Scientist: Our nanobody covers a strand and neighbouring helices of Bacillus nucleoside 2-deoxyribosyltransferase, a surface mixing aromatic and charged side chains.

Target: MKFYIASSFQNRDLVRVATFLFSQNDFIQAYDWTMNEKAATFEELRYIGEEAKQGIMDADFVVMILPAGKGSHLELGMAMALNKRIYLYSPDEDIYHMDKTITYYFLPELRPFVGQLADFISFVIKCENNNVVLH

Starting binder: QVQLVESGGALVQPGGSLRLSCAASGFTSIIEQMRWYRQAPGKEREWVAGMNLVVDTTSYEDSVKGRFTISRDDARNTVYLQMNSLKPEDTAVYYCNVYSRGYYWGQGTQVTVSS

Folding the sequences together gives this model.
């Protein structure tokens, strides 16, 4: 199965850890934006956007690691419209605070998780590998 | 039919304790997460505590850490909120919230902390 991780550039080390753990379970990363350098031209921005869009289209599930920026929230919107399985990680309870959350975090297609990143990765792996869909 | 039944709300004095229960029944999908929210008069509903049942983790809103404990009965789909050292600020309707291929809400149980 293929995965795409949406997050801010400041989180790229966490994204790389998550990518390694998913790869240990035979998941394939659809697009690794953490390898990008800062774009210097509008053409480079277009290329990055096209690769991110295609990566989301190819993914079987999408992971969003908070905190995240405007680009990542656009990617969340694409994943929702494409009916992807979506997992939402927050290191804190901000997603449950009315002045810090957004309406889309509460849609039924999103599986939220608050806590430690390692526990979140285990949660996603169990959901994807263990056929947690019940009768 | 899906049902969430909260119970245990009462009137207590400051410094007292209460134990809330949320019993879940009728779910056809695994219950992945259970949470407690509360809503005081004239305030927005706020998250209090949560439990991920897939990986057995808990989390708490800062103002209740060390006073409130979320736990589960392993033999059933029941989650508890033990509330100790209660303060007037804890006065609210407490709601159970469940994630199981979507979100479900209970009807709430009233907790009043007053002398």

Colleague: All structures and binding effects here are computed rather than measured. Numbering runs sequentially along each chain, without an antibody scheme.

Scientist: Is the binder mutant E32Q, R35D, R101Q a gain, a loss or neutral?

Colleague: A large predicted gain, so it carries forward. In CDR1, residue 32 loses its salt bridge to target Arg111, and residue 35 its hydrogen bond to target Tyr96. Residue 101 has no steady contact either way. The binder shifts, bringing its Ser59 against target Val114 and its Tyr99 against target Pro108. These contacts hardly explain the gain, and no single swap can take credit.

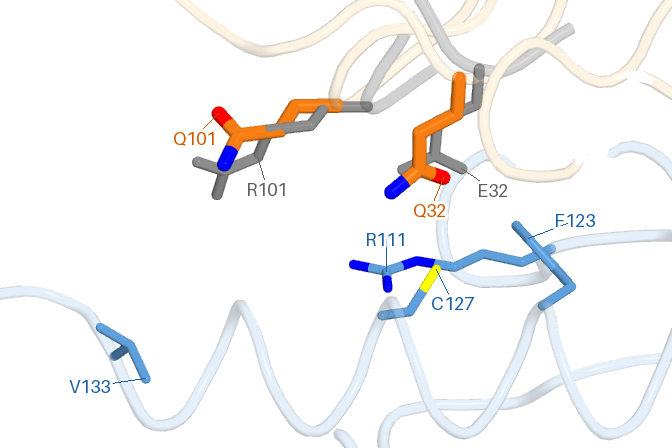
E32Q and R101Q with target Arg111, Phe123 and Cys127; old side chains are gray, new ones orange and target residues blue. The close-ups each come from a single predicted structure, whose polar contacts are dashed; only those that persist from model to model count as bonds in the text.

Scientist: Does N52S with G102M leave affinity intact?

Colleague: No, predicted affinity drops sharply, with no reliable placement of the binder. CDR2's Asn52 rests on target Phe113 and Phe123, while CDR3's Gly102 grazes target Pro108. Serine may cover too little, or methionine may crowd the loop.

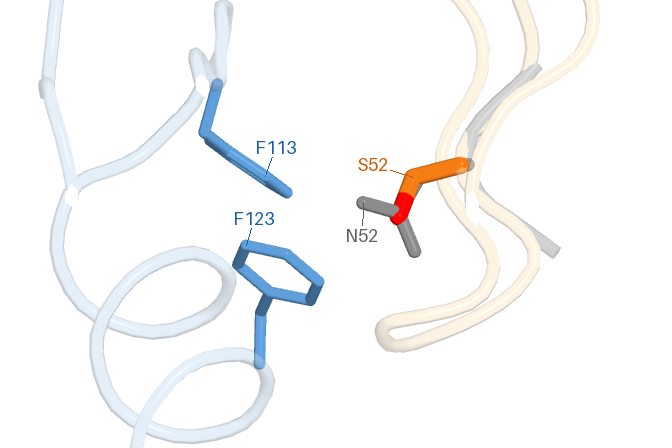
N52S, overlaid on the earlier pose, with target Phe113 and Phe123.

Scientist: Does T57V with Y99F cost us anything?

Colleague: Yes, modelled binding weakens. CDR2's Val57 keeps threonine's contact with target Asp119 and adds Phe113, but CDR3's Phe99 lacks the hydroxyl that bonds to target Pro108's backbone. Either swap could be responsible.

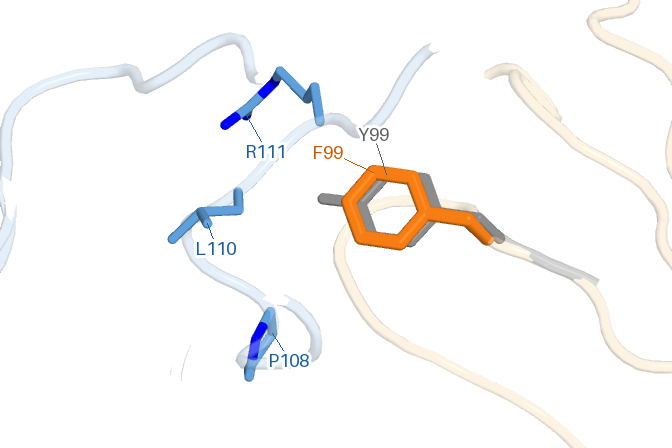
Y99F with target Pro108, Leu110 and Arg111.

Scientist: Is combining D35R, Y99F and Q101N favourable or unfavourable?

Colleague: Strongly unfavourable in the prediction. Beforehand, binder Asp35 only brushes target Tyr96, Gln101 has no steady partner, and Tyr99 makes that backbone bond. The mutant's pose is too uncertain to reveal the cause.

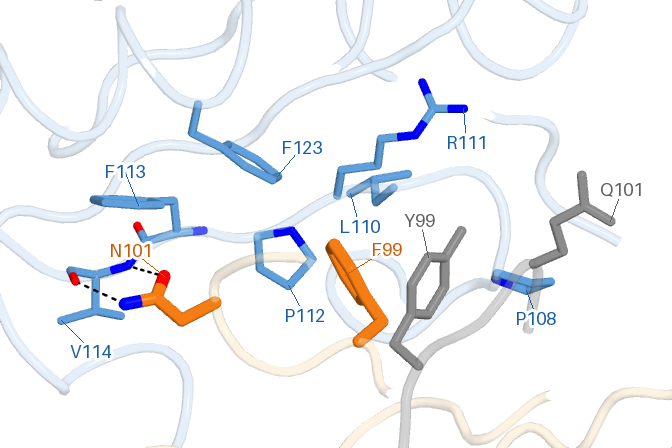
Y99F and Q101N with target Pro108, Arg111 and Pro112.

Scientist: How would you label Q32D, N52Y and Y103E together?

Colleague: A large predicted loss, without a dependable pose. Binder Gln32 and Tyr103 make only light contacts, including target Arg111 and Phe106 respectively. Tyrosine may be too bulky where Asn52 meets the target's phenylalanines, or glutamate may suit position 103's nonpolar surroundings poorly.

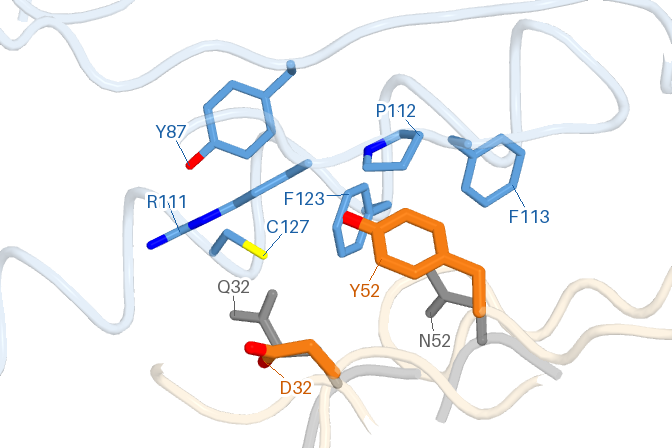
N52Y and Q32D, overlaid on the earlier pose, with target Arg111, Phe113 and Phe123.

Scientist: Does affinity survive V55W, T57S and Y99V?

Colleague: No, computed affinity falls steeply, and no clear pose emerges. CDR2's Val55 nestles against target Phe113, Ser122 and Phe123, where tryptophan may not fit. The other swaps shorten side chains that also contact the target.

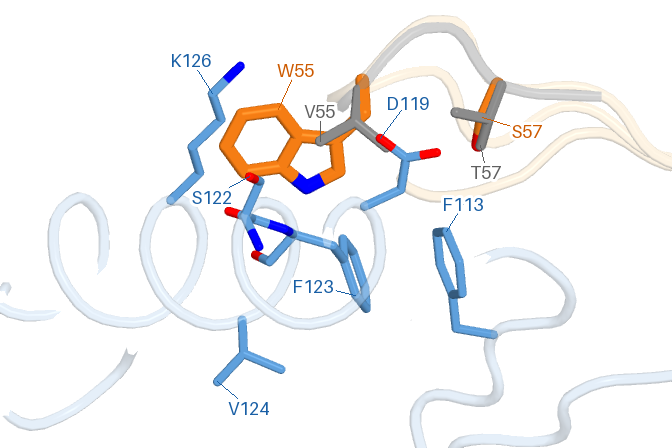
V55W and T57S, overlaid on the earlier pose, with target Phe113, Asp119 and Phe123.

Scientist: Is there a cost to D35S with V55I?

Colleague: Yes, a heavy predicted one, with the placement unresolved. Since binder Asp35 makes little contact, Val55's site may be too snug for even one extra carbon, though neither swap is isolated.

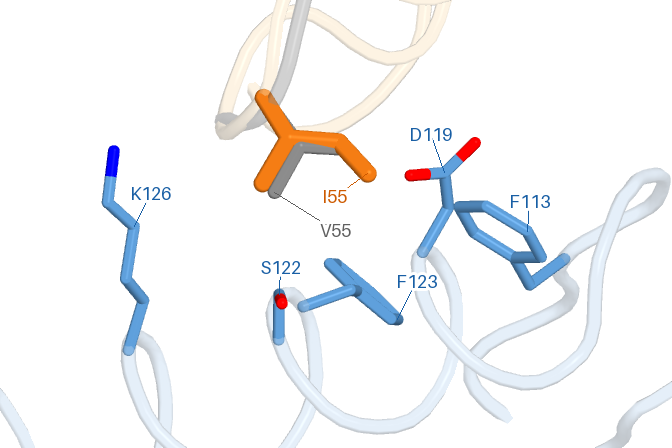
V55I with target Phe113, Ser122 and Phe123.

Scientist: Are V55P, T57S and Y99H favourable together?

Colleague: They are predicted to be very unfavourable, and give no trustworthy pose. Proline may distort CDR2 at the target's phenylalanines, serine offers target Asp119 less surface, and histidine may not reach target Pro108.

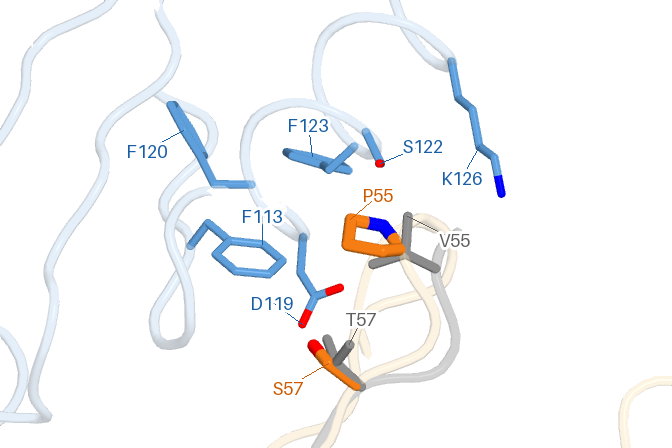
V55P and T57S, overlaid on the earlier pose, with target Phe113, Asp119 and Phe123.

Scientist: Y99F alone: gain, loss or neutral?

Colleague: A predicted loss. The ring still meets target Pro108 but loses the backbone bond and its packing on Arg111. A new hydrogen bond from binder Glu61 to target His97 apparently cannot compensate.

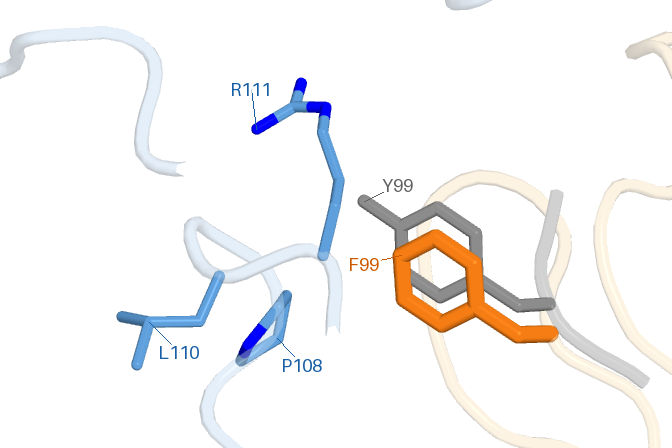
Y99F with target Pro108, Leu110 and Arg111.

Scientist: Does T57V with Q101N preserve affinity?

Colleague: No, expected affinity drops. Binder Val57 again adds target Phe113, Asn101 skims target Arg111, and binder Glu61 bonds to target His97. Added contacts don't explain a loss, though threonine's hydroxyl may be a better neighbour for the target's charged Asp119.

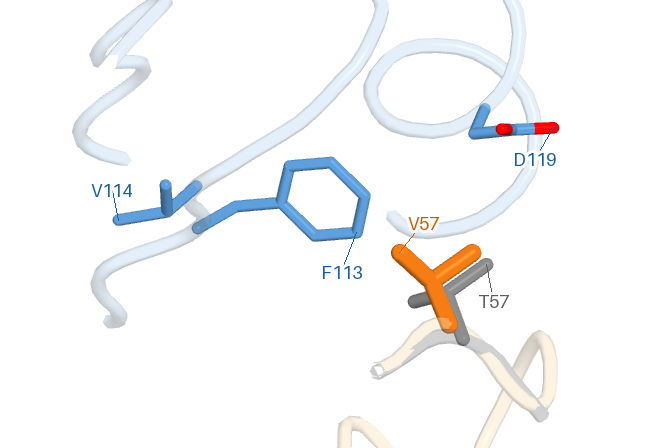
T57V with target Phe113, Val114 and Asp119.

Scientist: Do Q32D and D35R cost us binding?

Colleague: No, predicted binding improves, making this the best design so far. In place of glancing contacts, binder Asp32 forms a salt bridge with target Arg111 and leans on Phe123, while binder Arg35 pairs with target Glu93 and lies against Tyr96. The pose shifts, separating binder Asp62 from the like-charged Glu93. Binder Gln33 gains a hydrogen bond to target Tyr96, and Tyr99 one to target Leu110's backbone. Better charge matching plausibly helps.

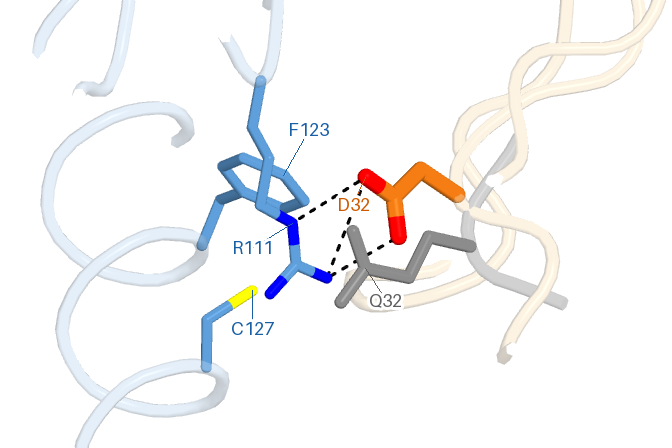
Q32D with target Arg111, Phe123 and Cys127.

Scientist: On this design, is Y99F favourable or unfavourable?

Colleague: Favourable in the prediction, so we keep it. Phe99 gives up backbone bonds to target Pro108 and Leu110 but sits against Pro108, Arg111 and Pro112. The same swap hurts in the earlier pose; perhaps here nonpolar packing is worth more than a hydroxyl that must shed water to bond.

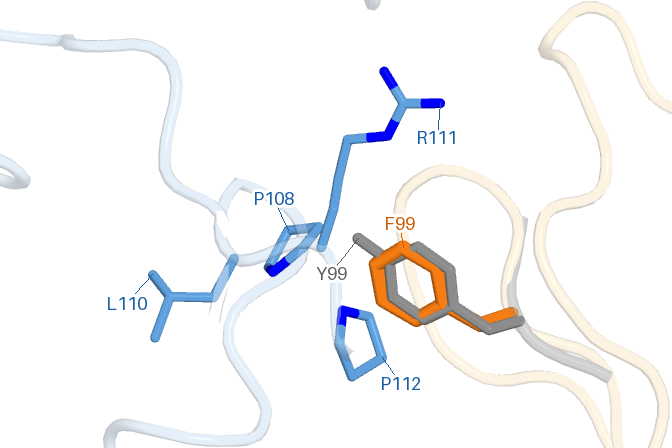
Y99F with target Pro108, Leu110, Arg111 and Pro112.

Scientist: How do you classify D32W, V55L and T57A together?

Colleague: A large computed loss, with no settled pose. Tryptophan cannot replace Asp32's salt bridge, leucine may overfill Val55's site, and alanine offers target Asp119 little.

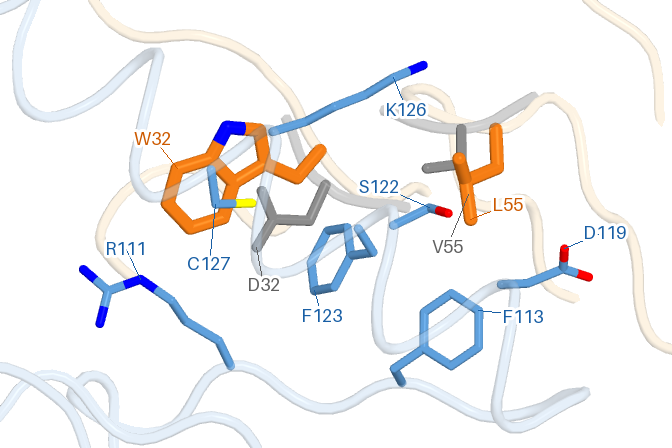
V55L and D32W with target Arg111, Phe113 and Phe123.

Scientist: Do S29T, D32E and V54I leave affinity intact?

Colleague: No, predicted affinity drops greatly. Binder residue 29 still lacks a steady contact, Glu32 still pairs with target Arg111, and Ile54 still meets target Phe123 and Lys126. However, the binder loses Arg35's bridge to target Glu93 and Phe99's contact with target Pro108, despite gains elsewhere. Longer side chains may nudge the interface out of register.

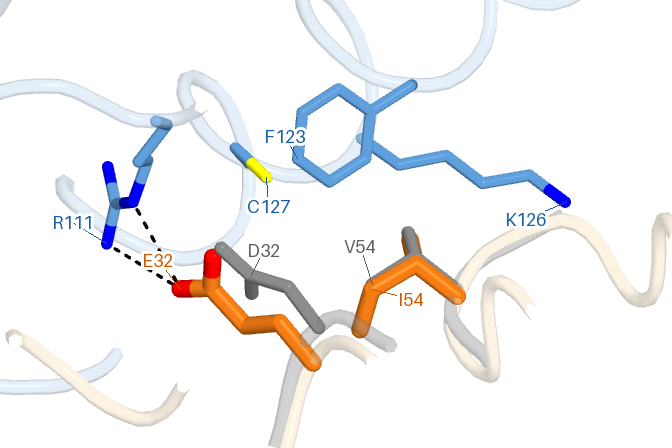
V54I and D32E with target Arg111, Phe123 and Lys126.

Scientist: Do we pay anything for D32N with T57L?

Colleague: Yes, much weaker modelled binding and an uncertain pose. Asparagine removes the charge facing target Arg111, while leucine puts nonpolar bulk beside target Asp119. Either could matter.

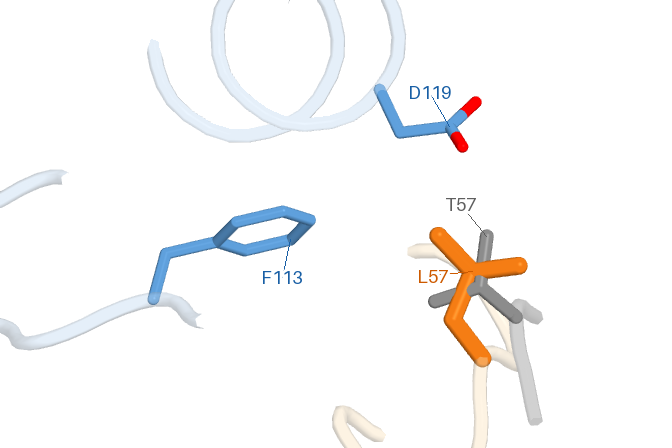
T57L with target Phe113 and Asp119.

Scientist: Is Q33L favourable or unfavourable?

Colleague: Unfavourable for predicted binding. CDR1's Gln33 hydrogen-bonds to target Tyr96, whereas leucine merely grazes Tyr96 and Pro112, apparently giving up a polar contact for little packing.

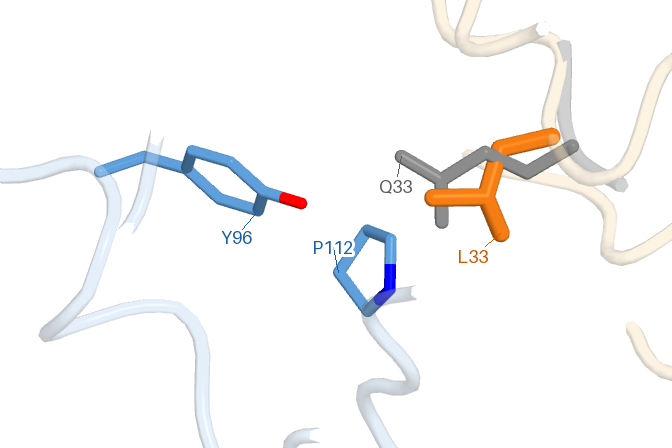
Q33L with target Tyr96 and Pro112.

Scientist: Is Y103L a gain, a loss or neutral?

Colleague: A large predicted loss. In CDR3, leucine still contacts target Tyr96 and Phe106, but tyrosine's hydrogen bond to Tyr96 disappears, and binder Phe99 slips off target Pro108. Both hydroxyl and ring may matter.

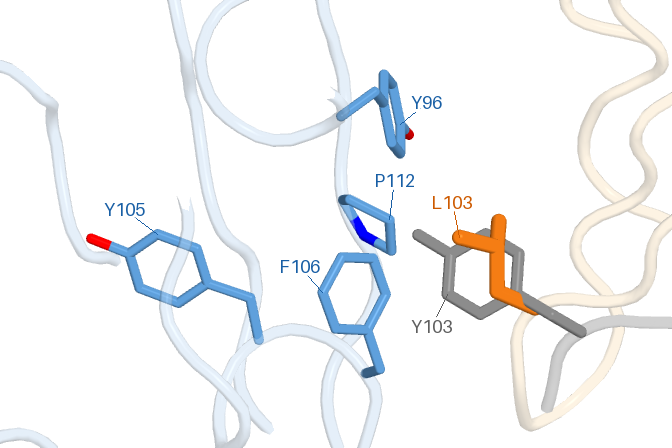
Y103L with target Tyr96, Tyr105 and Phe106.

Scientist: Does affinity hold with I30E, F99L and Y103F?

Colleague: No, computed affinity falls sharply, and the binder shifts. Its residue 30 leaves target Val132, Leu99 moves towards target Phe113 and Val114, and Phe103 packs broadly but cannot hydrogen-bond to target Tyr96. Binder Gln33 and Arg35 also lose their hold on Tyr96, which the new contacts apparently cannot offset.

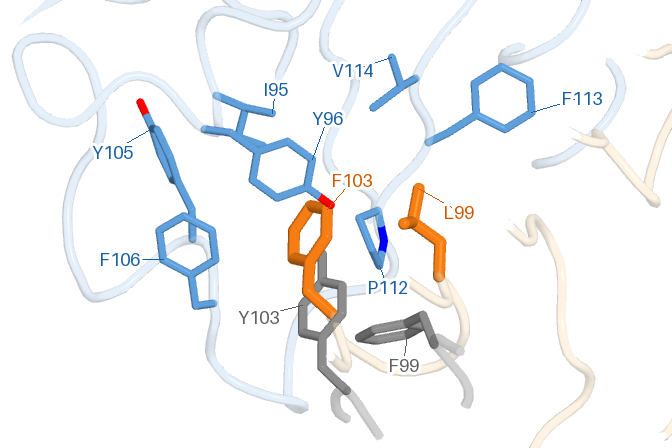
Y103F and F99L with target Tyr96, Phe106, Pro112 and Phe113.

Scientist: Which design is best overall?

Colleague: The one carrying E32D, Y99F and R101Q relative to the start, with a confidently modelled interface and far better predicted binding: QVQLVESGGALVQPGGSLRLSCAASGFTSIIDQMRWYRQAPGKEREWVAGMNLVVDTTSYEDSVKGRFTISRDDARNTVYLQMNSLKPEDTAVYYCNVFSQGYYWGQGTQVTVSS

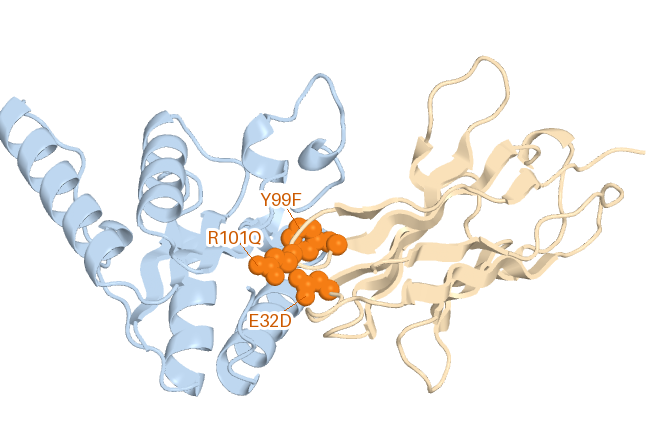
The final complex, with the target pale blue, the binder pale orange and side chains differing from the start as orange spheres.

Scientist: What does this target want from a binder?

Colleague: The predictions favour matched charges, with binder Asp32 facing target Arg111 and binder Arg35 facing target Glu93. They favour hydrogen bonds to target Tyr96 from binder Gln33 and Tyr103. Position 99 suits an aromatic ring against target Pro108, Arg111 and Pro112, with phenylalanine preferred once those charge pairs are present.

In CDR2, they favour compact Asn52, Val54 and Val55 over the target's Phe113 and Phe123 patch, and Thr57 beside target Asp119. They argue against leucine at binder positions 33 and 103, and against extra bulk in CDR2, although that last warning rests entirely on combined swaps.